The binder covered a stretch of β-strand and the neighbouring loops on a bulb-type lectin domain-containing protein from Amphimedon queenslandica, a surface where leucines and aromatic residues lie among polar and charged ones.

Target sequence: MKIGKLEFSNHGYCDEGAYPSGPSVDASGIAYYNCGNRVFSVNTKGELIWKSKQLSEKGYTFETLFKQSPSLHINKNLVVSSDSDGEFIYILSMKDGSLKSSFNTTLLLSNSVITEPPILYGDNVCIIKATKYVDYFLFSLPLISEY

Starting minibinder sequence: GEIMIYRLASSYVEYLEKYKDKMSKEELIAVLKDMIEILESKLKDFRKALAKAKDPENRKIIKKMIKEDEEELKEVKRRLKEAQ

Here is the predicted structure of the unmutated complex.
């Protein structure tokens, strides 16, 4: 909604010209969402807790937005998001939104894109990548040591 | 832990069978050449992954994917030779 979008921009709840993704919510009711080139976190009162730094240097446009919710790993206090081109994953602190790591997944499989929101599961990030001609792969990436 | 890879779906030959009579000769040749490039790129990536993999079950899975792509590549190359 344009009025809602303008209000978000004026209060720093979204990148200018962007729309929020659907949120992921932890057990305390804190919400985490993508809006443009950042992840944002708000509490149950609607107050902004943190916003991340810009994640992708490629920039971000309204027309190219995939509205994918970030995924949470509550036990490790981590948030994972991916870029709109389906190439990078970003792992952030749930506490303050600081970037813990990023990884260019095209290094795993050339000519492929991430097709679904990444999932944090156990000690791993799980992603689905696809190439042309209906060829799909599940990758399970260790959170800490391999990238 | 190490990176684990699982093939969920693959349909190169099924794609060809579904669309072969709906493509011109020139289109079929272009698709077959494109498939060869992608398969060769995947084989390079999977052979690199196999060289790094230490877990026996992971190595077995990657070896199977390599064999499947090698067989697919052989069939796509055969079809390209016939189409030319």
């Amino acid at each position: 909604m344009k009025i809602g979008k303008l209000e978000f921009s004026n209060h720093g709840y979204c990148d200018e010209g962007a729309y929020p993704s659907g949120p992921s919510v932890d057990a305390s009711g804190i919400a985490y969402y993508n809006c443009g080139n950042r992840v944002f976190s708000v509490n149950t009162k609607g107050e902004l807790i943190w916003k991340s730094k810009q994640l992708s240097e490629k920039g971000y446009t309204f027309e190219t937005l995939f509205k994918q919710s970030p995924s949470l790993h509550i036990n490790k206090n981590l948030v994972v998001s991916s870029d709109s081109d389906g190439e990078f994953i970003y792992i952030l602190s749930m506490k303050d939104g600081s970037l813990k790591s990023s990884f260019n997944t095209t290094l795993l499989l050339s000519n492929s894109v991430i097709t679904e929101p990444p999932i944090l599961y156990g000690d791993n990030v799980c992603i689905i990548k696809a190439t042309k001609y209906v060829d799909y792969f599940l990758f399970s990436l260790p959170l800490i040591s391999e990238y | 832990g190490e990176i684990m890879i699982y093939r969920l779906a693959s349909s190169y030959v099924e794609y060809l069978e579904k669309y072969k009579d709906k493509m011109s000769k020139e289109e079929l040749i272009a698709v077959l050449k494109d498939m060869i490039e992608i398969l060769e790129s995947k084989l390079k990536d999977f052979r690199k992954a196999l060289a790094k993999a230490k877990d026996p079950e992971n190595r077995k899975i990657i070896k199977k994917m390599i064999k499947e792509d090698e067989e697919e590549l052989k069939e796509v190359k055969r079809r390209l030779k016939e189409a030319q």

Every structure and binding outcome described here came from computation, and none was measured. Below, residues numbered above 100 belong to the target and all others to the 84-residue binder.

In the starting model, a binder strand paired with the target backbone at Tyr136, Leu138 and Ser140, while the binder's helices surrounded target Tyr133 and reached Leu109 and Phe137. Each trial was built on and compared with the parent sequence, the best design up to that point.

In trial 1, the Gly1His/Glu2Ser/Met35Ile variant was predicted to bind far less strongly than the parent sequence. Gly1 and Glu2 had only grazed the target near Pro142, whereas Met35 had rested against Tyr133. The variant could not be placed reliably, so its contacts offered no explanation.

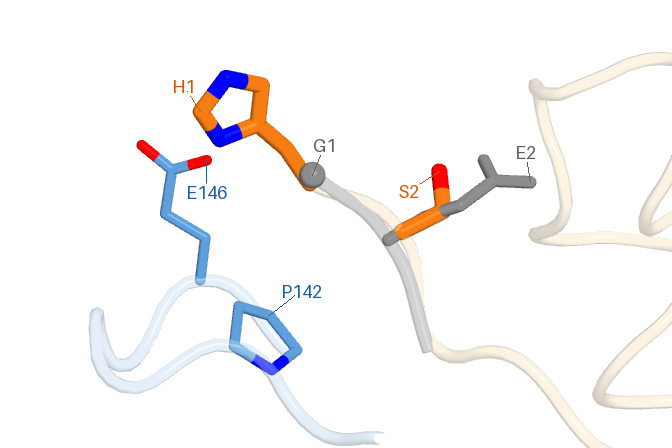
Binder substitutions Gly1His/Glu2Ser with target Pro142 and Glu146, showing old side chains in gray, new ones in orange and target residues in blue. Here and below, any dashes link polar atoms that lie close in one sampled model; the text goes by what most predictions agree on, which may be fewer bonds.

Trial 2 examined Arg7Tyr/Ala9Met/Ser10His, and predicted affinity was greatly lowered. On the binder strand, Arg7 had formed a salt bridge with target Asp135 and lain against Phe137, Ala9 had paired with the Tyr136 backbone, and Ser10 had made little contact. No dependable binding mode emerged, although tyrosine's lack of positive charge may have contributed.

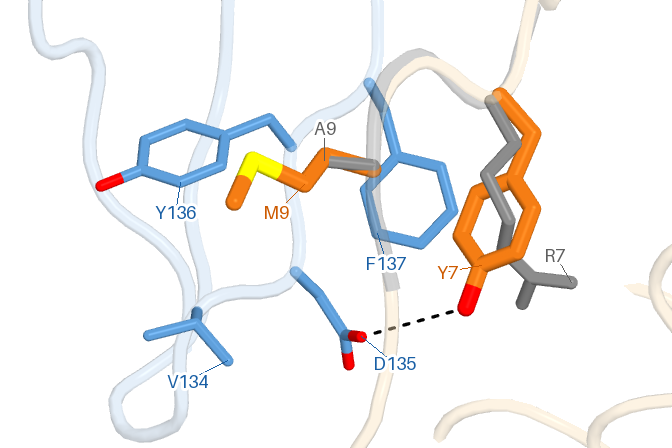
Arg7Tyr/Ala9Met with target Val134, Asp135, Tyr136 and Phe137.

In trial 3, the binder was altered by Arg7Met/Phe46Ser, and its modelled grip was greatly loosened. Phe46, on the second helix, had contacted target Leu109 and Phe137. The new complex was too uncertain to interpret, but removing both that ring and the Arg7 charge was plausibly costly.

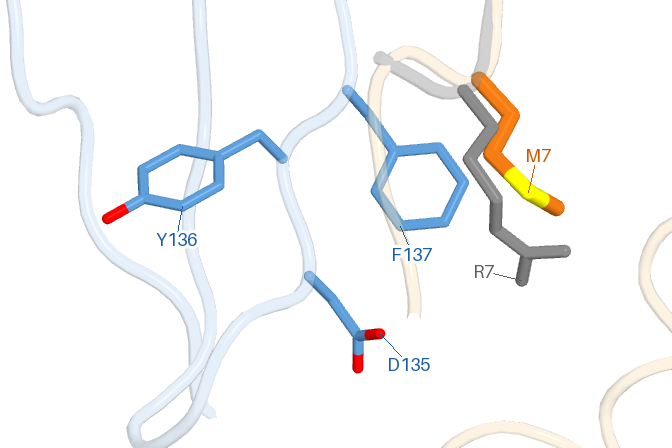
Arg7Met with target Asp135, Tyr136 and Phe137.

When Arg7Ala/Ser10Tyr/Tyr12Ile was made in trial 4, predicted binding went down. Ala7 still touched target Phe137, Tyr10 now joined it there, and Ile12 kept contact with Tyr133 and Asp135. The salt bridge from position 7 was gone, and the added packing apparently did not compensate.

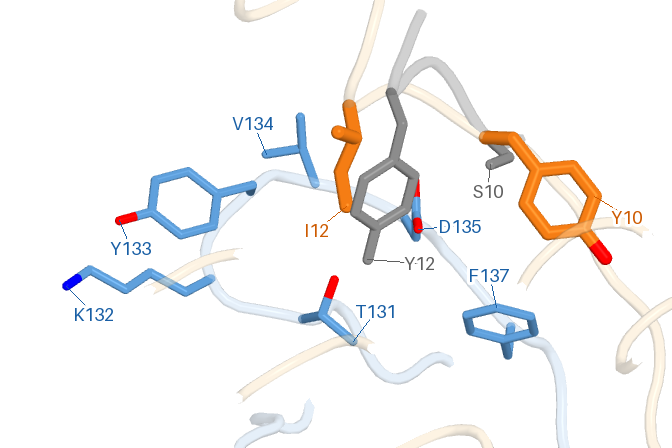
Ser10Tyr/Tyr12Ile with target Tyr133, Val134, Asp135 and Phe137.

In trial 5, the Ser11Gly/Met65Ile variant was predicted to bind more strongly, and it became the parent sequence. Ser11 had only skimmed the target, whereas Gly11 formed a backbone hydrogen bond with Val134, perhaps because glycine lets a loop adopt otherwise strained angles. Ile65, on the third helix, kept methionine's contact with target Phe137, and binder Lys42 reached Thr131. Neither substitution was tested alone.

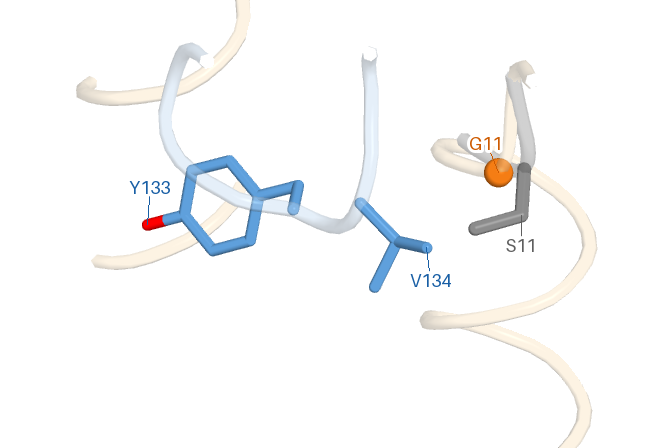
Ser11Gly with target Tyr133 and Val134.

Trial 6 examined Glu2Gln/Tyr15Ala, and computed affinity was lowered. Position 2 remained peripheral. On the first helix, Tyr15 had leaned against target Tyr133, whereas the small alanine merely brushed Val134, suggesting that the lost aromatic packing mattered.

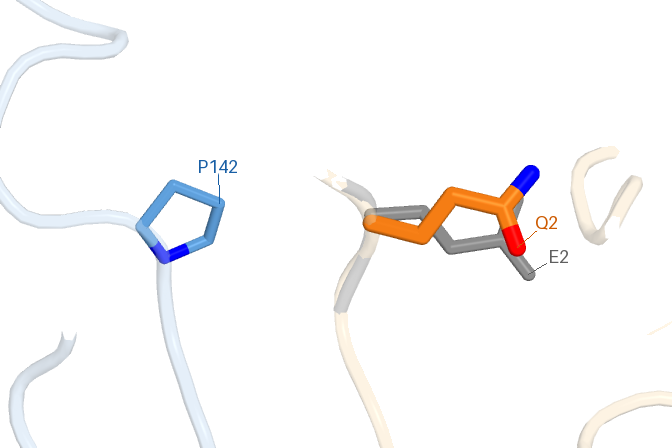
Glu2Gln with target Pro142.

In trial 7, the binder was altered by Met4His/Met35Val/Phe46Gln, and its predicted grip was greatly loosened. Met4 had paired with the backbone of target Ser140, while Met35 had covered Tyr133 and Phe46 had covered Leu109 and Phe137. Smaller or more polar side chains may have suited these patches poorly, but no trustworthy placement was available to check.

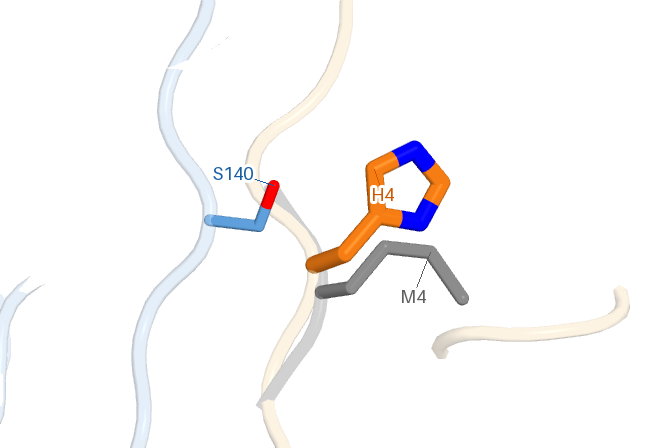
Met4His with target Ser140.

With Gly11Ser/Tyr15Phe/Phe46Leu in trial 8, predicted binding fell steeply. Phe15 preserved the contact with target Tyr133, but Ser11 lost the backbone bond to Val134, and Leu46 had no lasting hold on Leu109 or Phe137. Either loss could have contributed.

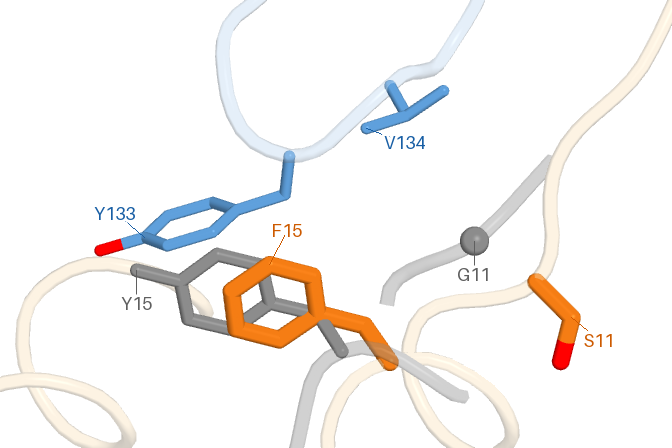
Gly11Ser/Tyr15Phe with target Tyr133 and Val134.

Trial 9 examined Ser10Asn/Ala49Asn/Glu72Asp, and predicted affinity was raised, so all three entered the parent sequence. Ala49, on the second helix, had made no stable contact, but the longer, polar asparagine hydrogen-bonded to the backbone of target Leu108. Position 10 stayed marginal and position 72 stayed disengaged, making the new bond a plausible but unproven cause.

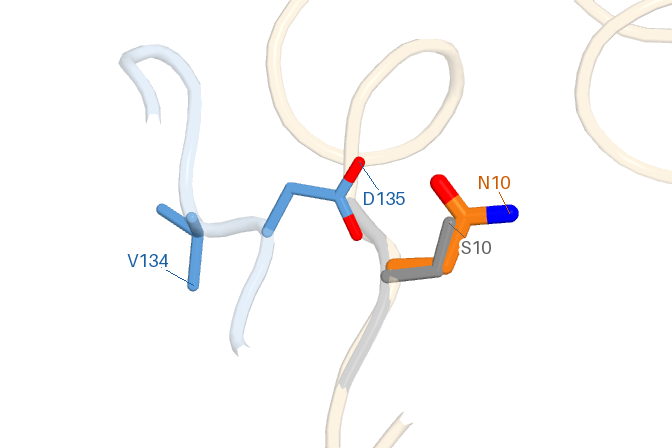
Ser10Asn with target Val134 and Asp135.

In trial 10, the binder was altered by Tyr12Glu/Val31Ala/Asp45Glu, and its computed grip was greatly loosened. Glu12 traded packing against target Tyr133 and Asp135 for a probably repulsive charge near Asp135, and Ala31 scarcely reached Tyr133, which valine had contacted. Glu45 kept the hydrogen bonds to Ser110 but left Leu109. Bonds from binder Ser41 to Asn111 and from Asn49 to Leu108 also disappeared.

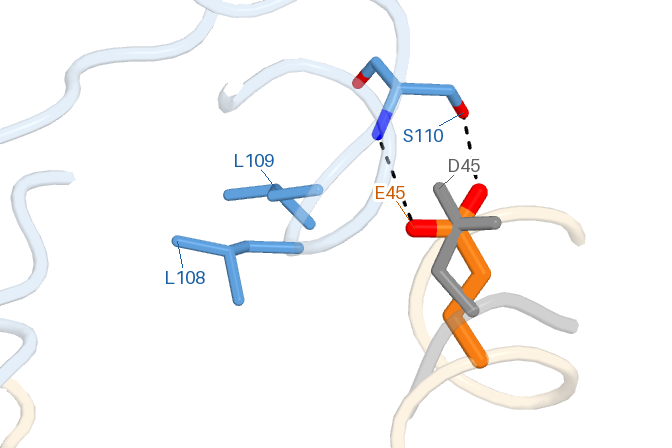
Asp45Glu with target Leu108, Leu109 and Ser110.

When Arg7Gln/Phe46Val was made in trial 11, predicted binding dropped sharply. Neutral Gln7 stayed against target Phe137 but could not form the Asp135 salt bridge. Val46 lost steady contact with Leu109 and Phe137, presumably because it was too short.

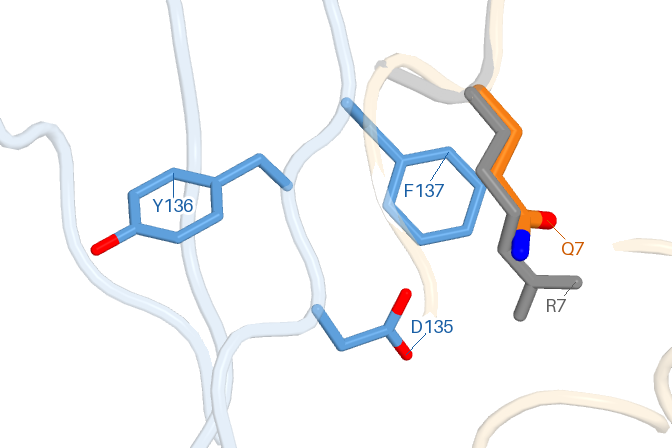
Arg7Gln with target Asp135, Tyr136 and Phe137.

In trial 12, the Glu2Lys/Arg7Tyr variant was predicted to bind far less strongly. Glu2 had sat at the fringe, near target Ser140 and Pro142, so removal of the Arg7 salt bridge was the likelier cause. Without a reliable model of the complex, an effect of the charge reversal could not be excluded.

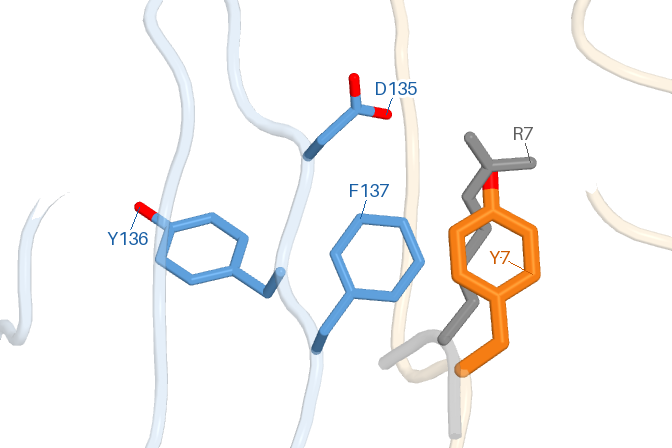
Arg7Tyr with target Asp135, Tyr136 and Phe137.

Trial 13 examined Phe46Tyr/Lys48Leu, and modelled affinity was greatly lowered. Tyr46 still met target Leu109 and Phe137, and Leu48 gave up only a glancing contact with Leu107. Along the same helix, however, Ser41 and Asn49 lost their bonds to Asn111 and Leu108, and Asp45 left Leu109. Either the added hydroxyl or the new leucine may have shifted the helix.

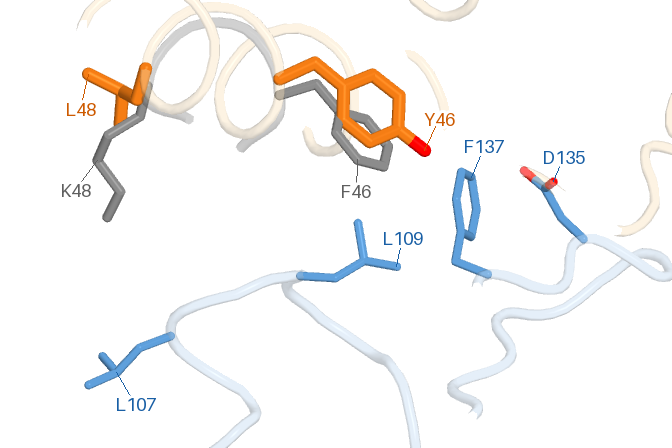
Phe46Tyr/Lys48Leu with target Leu107, Leu109, Asp135 and Phe137.

In trial 14, the binder was altered by Arg7Gly/Asp34Glu, and its predicted grip was much loosened. Glu34 retained aspartate's salt bridge to target Lys132 and hydrogen bond to Tyr133. Gly7, lacking a side chain, lost the Asp135 salt bridge and most contact with Phe137. The bond from Gly11 to Val134 also vanished, possibly because glycine at position 7 destabilized the strand.

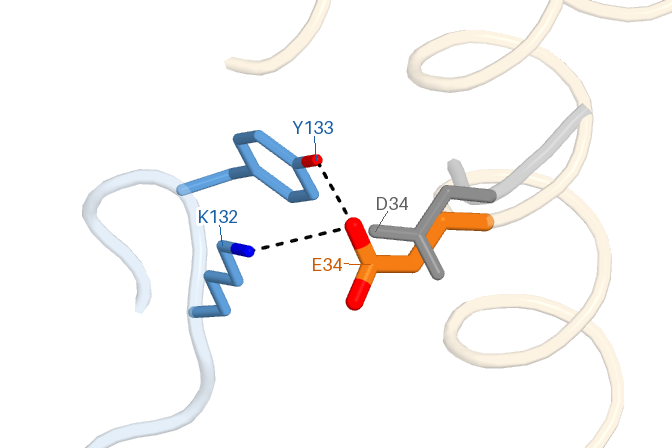
Asp34Glu with target Lys132 and Tyr133.

With Ile3Val/Arg7Tyr in trial 15, predicted binding went down. Val3, near the binder's amino terminus, kept isoleucine's contacts with target Leu108 and Leu141. Tyr7 lay against Phe137 without replacing the salt bridge, a likely cost, while Gly11 lost its bond to Val134 and Lys42 its contact with Leu109.

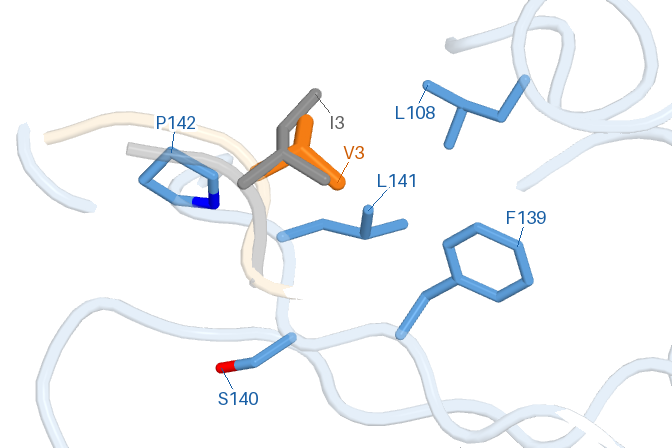
Ile3Val with target Leu108, Phe139 and Leu141.

In trial 16, the Arg7Met/Ala9Pro variant was predicted to bind far less strongly. Met7 kept contact with target Phe137 but lost the salt bridge. Proline, which has no backbone amide hydrogen, lost alanine's pairing and packing with Tyr136. Neighbouring Leu8 also came away from Ile128, Phe137 and Leu138, suggesting a distorted strand.

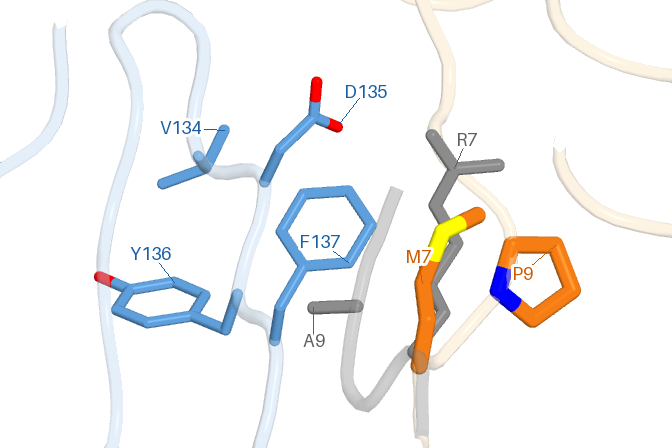
Arg7Met/Ala9Pro with target Val134, Asp135, Tyr136 and Phe137.

Trial 17 examined Ala9Ile/Tyr12Trp/Leu43Ile, and predicted affinity was raised, so these substitutions were kept. Ile9 preserved the backbone bond and packing with target Tyr136, and its β-branched side chain may have favored the strand. Trp12 touched the target more lightly than tyrosine had, and position 43 remained outside the interface. Binder Tyr15 gained contact with Val134 and Lys42 a hydrogen bond to Thr131, while Ile65 left Phe137. These mixed changes did not clearly explain the gain.

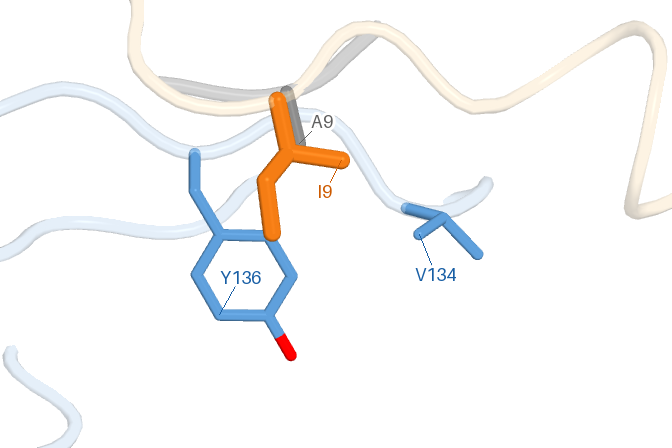
Ala9Ile with target Val134 and Tyr136.

The best design overall came from trial 17 and was predicted to bind far more strongly than the starting binder. It carried Ala9Ile/Ser10Asn/Ser11Gly/Tyr12Trp/Leu43Ile/Ala49Asn/Met65Ile/Glu72Asp.

Final sequence: GEIMIYRLINGWVEYLEKYKDKMSKEELIAVLKDMIEILESKIKDFRKNLAKAKDPENRKIIKKIIKEDEEDLKEVKRRLKEAQ

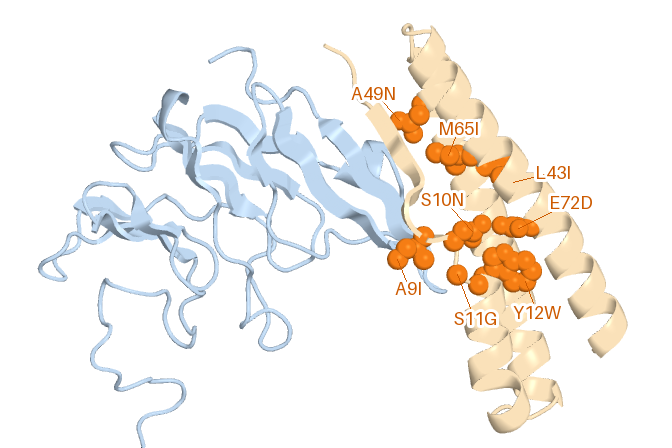
The whole final complex, with the target in pale blue, the binder in pale orange and side chains that differ from the start as orange spheres.

Taken together, the predictions favored a binder strand paired with the target backbone through positions 4, 6, 8 and 9, with hydrophobic or aromatic side chains at 3, 5, 6, 8 and 9, followed by glycine at 11. They favored arginine at 7, facing target Asp135, and phenylalanine at 46, against Leu109 and Phe137. Every variant replacing either fared worse, although each also carried other substitutions.

On the helices, the preferred design surrounded target Tyr133 with an aromatic residue at 15 and hydrophobic ones at 31 and 35. It placed an acid at 34 opposite Lys132, lysine at 42 opposite Asp135, and short polar side chains at 41, 45 and 49 along target residues 108 to 111. Subject to the same caution about combined substitutions, the predictions argued against proline or glycine within the strand, a negative charge at 12, and trimming the side chains around Tyr133.